# Recognizing the surface of ClpS with a helical minibinder

The site considered here on the ATP-dependent Clp protease adapter protein ClpS, from Rubellimicrobium, mixes hydrophobic side chains, exposed backbone and charges of both signs. A binder must cover the greasy patches while finding partners for the polar groups it buries. Structures and changes in binding are computed throughout, and none is measured.

Target sequence: MTGQAHIMADRPGRDKDGGTGVKLETRTKTQRPPLYKVLILNDDYTPMEFVVHVLERFFGLSHAQAFDLMLTVHKKGLAVVGVYSYEIAETKVALVMDFAQRHQHPLQCTMEKECRPGAAP

Starting binder, 68 residues: SEAEKKRIRLEYSKRGDELNREYLKKMRDIKENADPEERNKLEQEQYDEFKKKYDKLEAEEEKELAKQ

This is the structural model for those sequences.
Amino acid sequence: MTGQAHIMADRPGRDKDGGTGVKLETRTKTQRPPLYKVLILNDDYTPMEFVVHVLERFFGLSHAQAFDLMLTVHKKGLAVVGVYSYEIAETKVALVMDFAQRHQHPLQCTMEKECRPGAAP
Amino acid sequence: SEAEKKRIRLEYSKRGDELNREYLKKMRDIKENADPEERNKLEQEQYDEFKKKYDKLEAEEEKELAKQ
């Protein structure tokens, strides 16, 4: 003989009396994680064609786009090559740095938080 | 299956690359061509639009992978 306790579904203690003294900004949206820009830096030793290959392989650029961006890196000293979530940006940086190191090039790749453009504090 | 997950990841990686190419082109155009008084507003609008699309793409990929 098996005794069975029948437990009614519990009710969460939901209280709707939150209007007194606490006026949370109801217009506040859920904050989404920030995005990160990935940058390639110029140096005097990495061949230009290697930079083009990196841009095509790891950032999905067409040859024409990669060439134009390589020229920007050369002329301006650096360029943003993509914008991603933190985890993907971190992966892209690591892949590029590892690839360059294995080919014995000093190419630098870094990431930084993408501040919301045009926003004033 | 493993093969289907790989196909999904490749598809979404390509779509993410396309979003990035479009966004970076638009931001360059704004930086070079927009009137200074409009530049901040235009950049902010493009960033917000890009972020919405990027976040949606990631959510869709996650949902598709969960089906496998």

The binder presents two helices. Helix 1 lies against target G60, L61 and the V81–Y84 strand, while helix 2 reaches R32, L35, S85 and the E114–P117 loop. Each candidate makes two swaps in the best design so far, initially the starting binder. Swapped residues are always the binder's.

## R21→F and F50→W

Our model suggests that R21→F with F50→W greatly hinders recognition. R21 hydrogen-bonds to the backbone of target G60, and F50 rests on target L35 and V83. The candidate has no reliable placement. Phenylalanine cannot donate that bond and tryptophan may crowd the patch, but their effects cannot be separated.

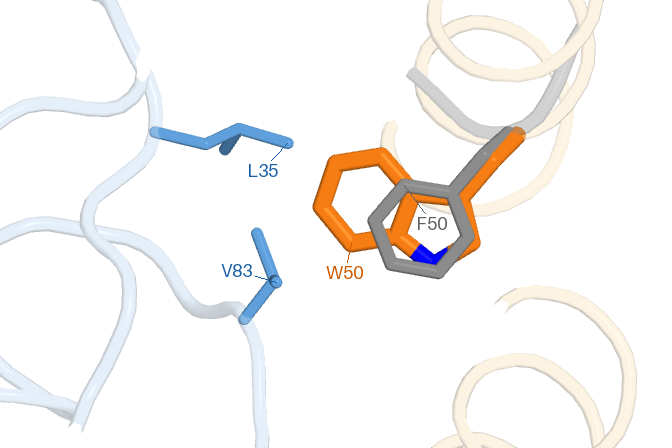
F50→W near target L35 and V83, with the old side chain gray, the new one orange and target residues blue. These views use one predicted model apiece and draw its polar contacts as dashes; the discussion ignores those that don't recur across predictions.

## N20→V and E43→A

N20→V with E43→A renders the binder far less potent in prediction, with no dependable pose. N20 lies along target G82–Y84 and hydrogen-bonds to the V83 backbone, whereas E43 only grazes target P117. Losing the amide seems the likelier cause, since valine cannot satisfy a backbone polar group.

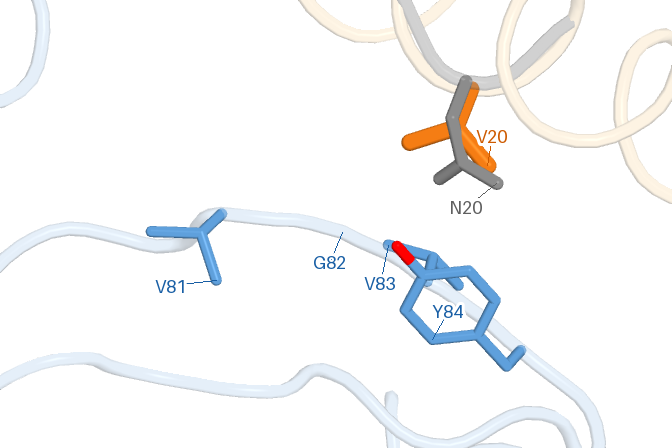
N20→V beside target V81, G82, V83 and Y84.

## R21→Y and E58→D

Bearing R21→Y and E58→D, the binder is predicted to bind about as strongly as before. Tyrosine keeps arginine's packing on target L61 and Q65 but drops the bond to G60, and the shorter aspartate loses the bond to target S85. Neither bond appears essential. The starting binder stays in place.

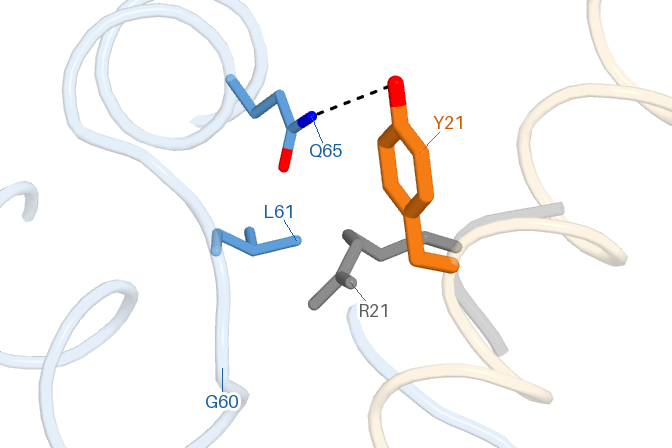
R21→Y beside target G60, L61 and Q65.

## L24→V and E58→D

My guess from the model is that L24→V with E58→D sharply weakens binding. No convincing complex forms. Because E58→D was tolerated in the previous candidate, suspicion falls on valine, which may be too short to replace leucine against target V81.

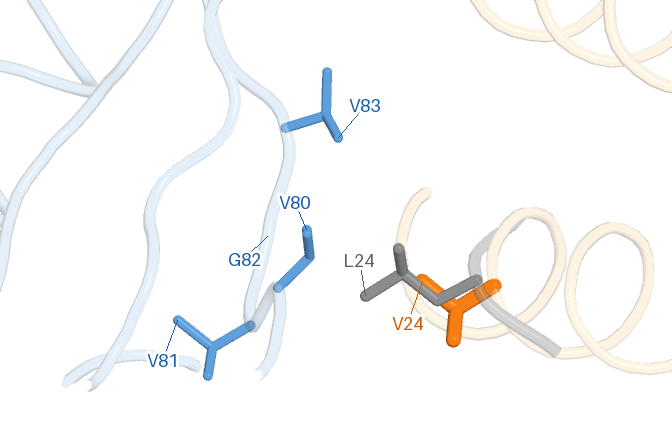
L24→V beside target V80, V81, G82 and V83.

## Y47→H and E58→V

The model suggests that Y47→H with E58→V severely impairs recognition, leaving the placement uncertain. Y47 spreads across target E114, R116 and P117, and histidine offers a smaller, more polar ring. That may matter more than valine's inability to bond to target S85.

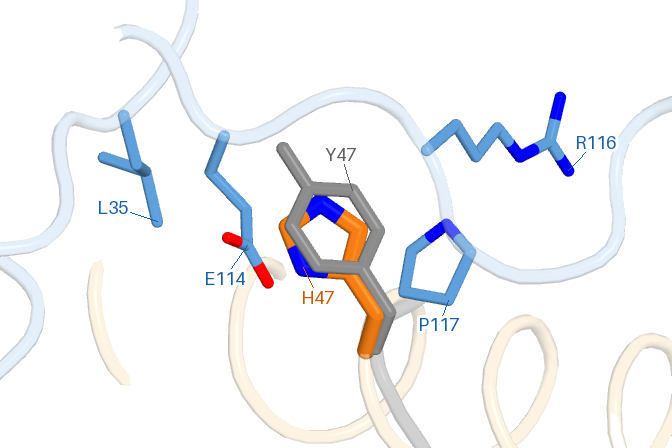
Y47→H near target L35, E114, R116 and P117.

## L24→R and Y54→P

L24→R with Y54→P makes the binder much less potent by prediction, with no trustworthy pose. Arginine brings charge to a hydrophobic contact with target V81. Proline removes a ring that covers target L35, Y84 and S85 and bonds to the S85 backbone, and it may also distort helix 2.

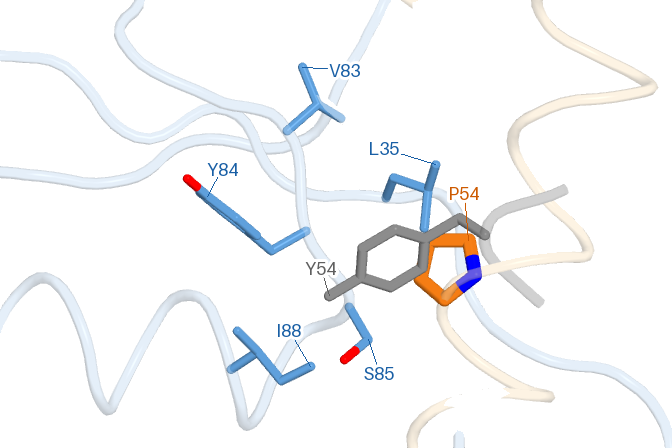
Y54→P near target L35, V83, Y84, S85 and I88.

## E43→D and F50→Y

With E43→D and F50→Y, the binder is expected to bind far less strongly. The model cannot settle on a complex. E43 is peripheral, so a plausible explanation is that the new hydroxyl at position 50 suits hydrophobic target L35 and V83 poorly.

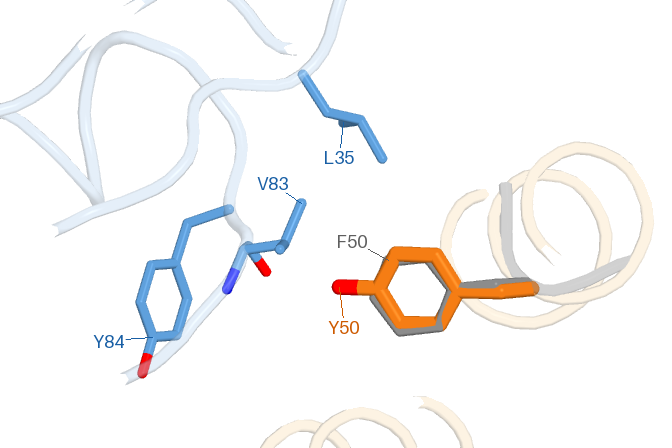
F50→Y near target L35, V83 and Y84.

## Y47→F and Y54→R

The computed expectation is that Y47→F with Y54→R greatly weakens binding, and no reliable pose emerges. The first swap removes a hydroxyl beside the target's E114–P117 loop. The second puts a flexible cation where a ring covered target L35 and Y84. Either could be responsible.

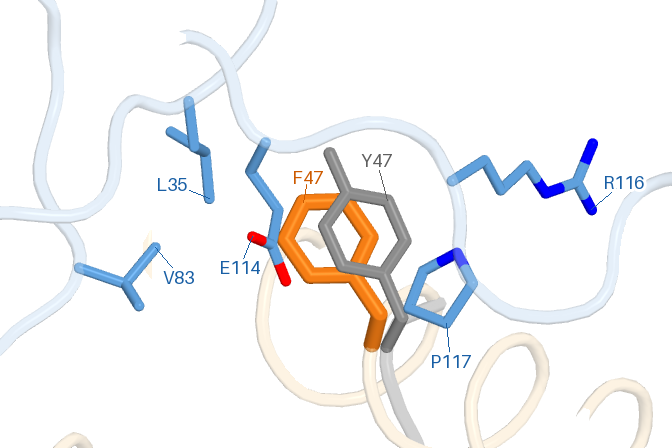
Y47→F near target L35, V83, E114, R116 and P117.

## L24→F and R28→K

Our model suggests that L24→F with R28→K enhances recognition. Where leucine touched target V81, the broader ring meets V80, G82 and V83. Lysine forms a salt bridge with target D68, whereas arginine had no lasting partner. Binder Y23 meanwhile loses its packing on target V83 and its hydrogen bond to E114.

The new packing and charge pairing may both contribute. This becomes the best design so far, and both swaps carry forward.

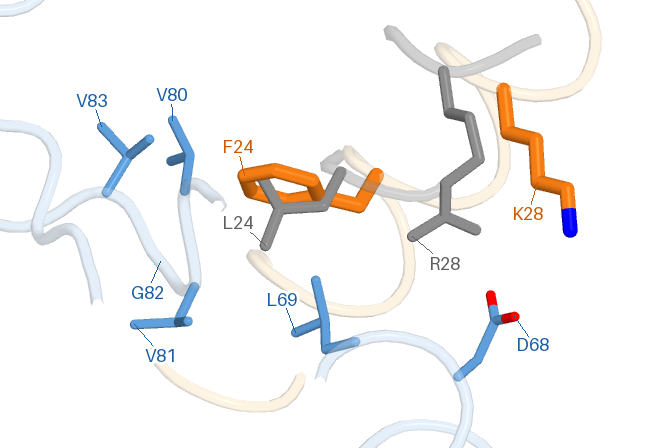
L24→F and R28→K near target D68, L69 and V80–V83.

## F50→W and Y54→I

F50→W with Y54→I renders the binder far less potent in the model, without a credible placement. Both original rings touch target L35. Enlarging one and replacing the other with a branched chain may spoil their joint fit, and isoleucine has no side-chain group to bond to target S85.

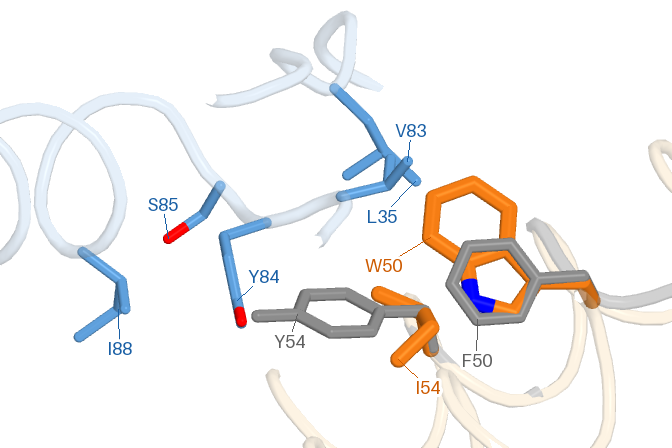
Y54→I and F50→W near target L35, V83, Y84, S85 and I88.

## D17→L and Q44→N

Bearing D17→L and Q44→N, the binder is predicted to bind much less strongly, and its pose is unresolved. Leucine removes a carboxylate next to target G60. Q44 lies on target R116 and P117 and hydrogen-bonds to the P117 backbone, which asparagine, one carbon shorter, may fail to reach.

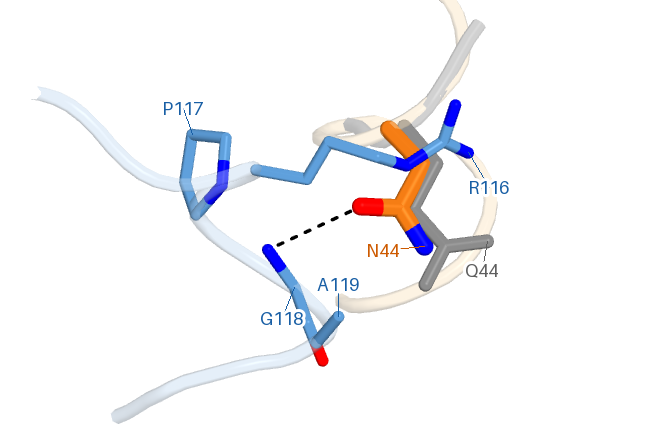
Q44→N beside target R116, P117, G118 and A119.

## Y23→F and Y54→F

My reading of the prediction is that Y23→F with Y54→F sharply weakens binding. Removing just two hydroxyls leaves no dependable complex. Y23 now only brushes target E114, so the likelier loss is the hydrogen bond from Y54 to the backbone of target S85.

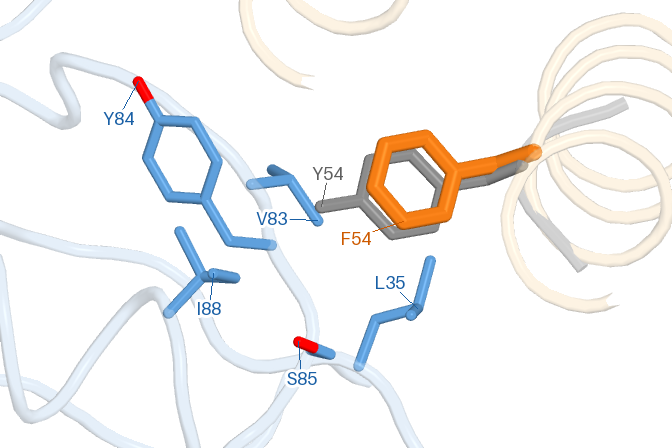
Y54→F near target L35, V83, Y84, S85 and I88.

## Y23→H and E58→N

The model suggests that Y23→H with E58→N greatly hinders recognition. Histidine gives up a faint contact with target E114, and asparagine only skims target S85 where glutamate bonded to it. These modest changes do not explain so large a fall, especially as that bond was lost earlier without evident cost.

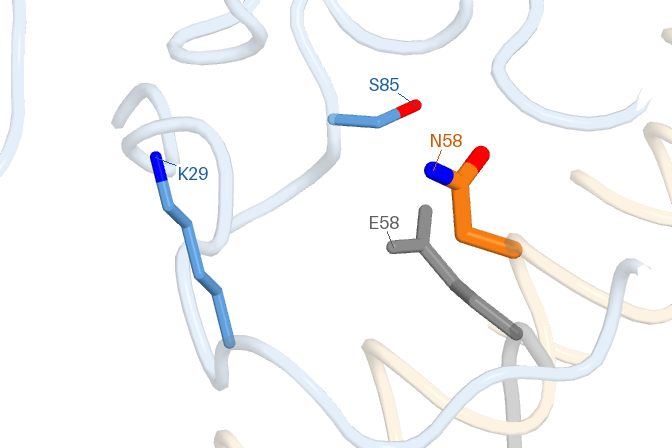
E58→N near target K29 and S85.

## R21→D and K51→Q

R21→D with K51→Q leaves the binder much less potent in prediction, with no settled pose. Aspartate probably lacks the reach of arginine or tyrosine toward target L61 and Q65. Glutamine removes a positive charge near target R32, but may disturb lysine's packing on L35 and its bond to the P33 backbone.

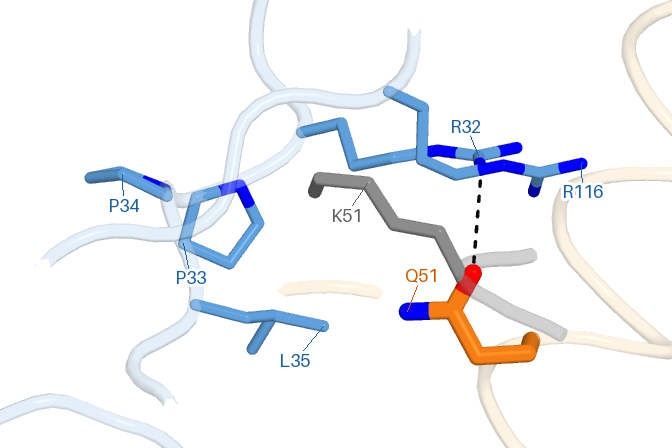
K51→Q near target R32, P33, P34, L35 and R116.

## E43→S and E62→R

Carrying E43→S and E62→R, the binder is expected to bind less strongly. E43 packs against target P117 in the best design so far, and serine scarcely reaches it. Neither residue at position 62 holds a target contact.

The pose also shifts. Binder L10, D17 and Y47 gain contacts with target L95, Y84 and L35, respectively, while binder D17, R21 and D48 lose packing on G60, Q65 and R116. The exchange appears unfavorable overall.

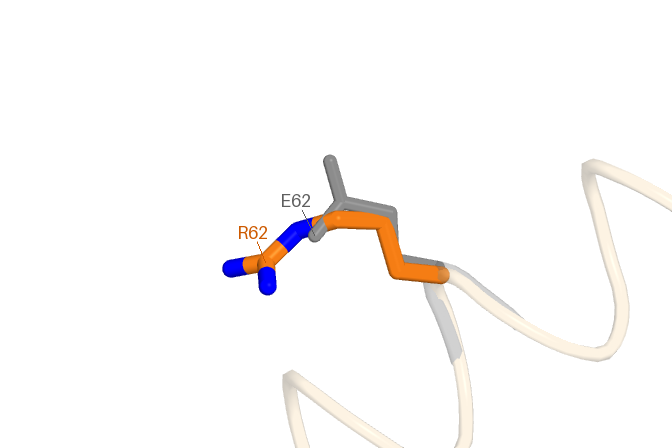
E62→R, with no target residue close enough to be drawn.

## F24→Y and E62→F

My guess from the computation is that F24→Y with E62→F severely weakens binding. No convincing placement remains. Position 62 has no steady partner, so the hydroxyl added beside hydrophobic target V80 and V83 is the more direct suspect, though an indirect effect of F62 is possible.

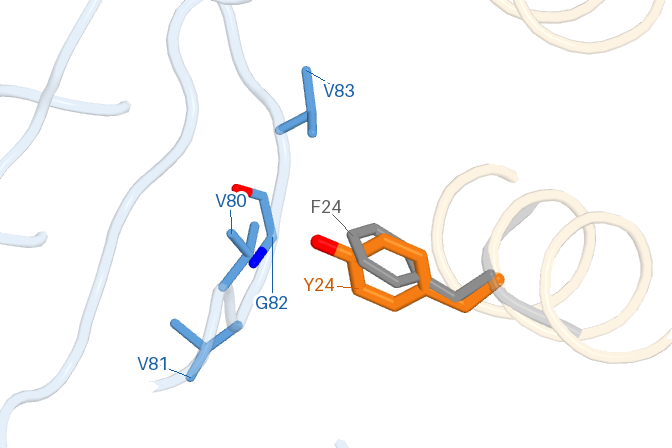
F24→Y beside target V80, V81, G82 and V83.

## Y23→Q and N40→L

Our model suggests that Y23→Q with N40→L enhances recognition. Glutamine relinquishes the faint touch on target E114. Leucine packs against target P117 where asparagine had no stable contact, plausibly because its hydrocarbon suits the proline ring.

Elsewhere, binder D17 gains a hydrogen bond to target Y84, Y47 reaches target C115, and R21 leaves target Q65. Binder F24 trades target V80 and V83 for L69. With so much adjustment, neither swap earns sole credit. Both are kept.

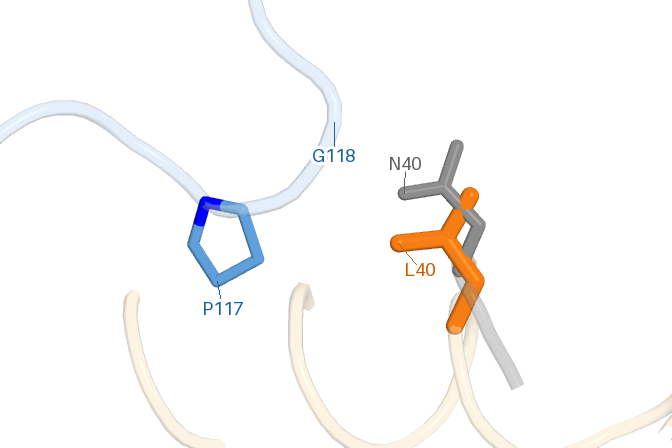
N40→L beside target P117 and G118.

## What the target asks of a binder

The best design overall combines Y23→Q, L24→F, R28→K and N40→L. It is predicted to bind far better than the starting binder, with a confidently modelled interface.

Final sequence: SEAEKKRIRLEYSKRGDELNREQFKKMKDIKENADPEERLKLEQEQYDEFKKKYDKLEAEEEKELAKQ

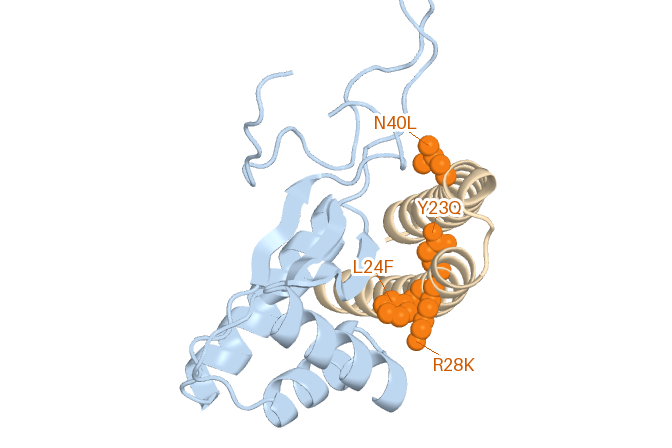
The final complex, with the target pale blue, the binder pale orange and side chains that differ from the start as orange spheres.

On helix 1, the predictions favor an amide at binder position 20 for the backbone of target V83, a long or large side chain at 21 against L61, and phenylalanine at 24 near L69. Complementary charges flank these contacts, with binder D17 pairing with target K92 and binder K28 with target D68. Binder S13 also bonds to K92.

On helix 2, they favor L40, E43, Q44 and Y47 around target P117, with D48 opposite target R116. Binder F50, K51 and Y54 cover target L35, and Y54 also bonds to the S85 backbone. Positions 23 and 58 need no steady target contact, although some candidates altered there fare badly.

Because the swaps come in pairs, the cautions are inferences. The predictions argue against adding a hydroxyl at 24 or 50, enlarging F50, shortening the side chains at 24 or 44, and replacing N20, Y47 or Y54.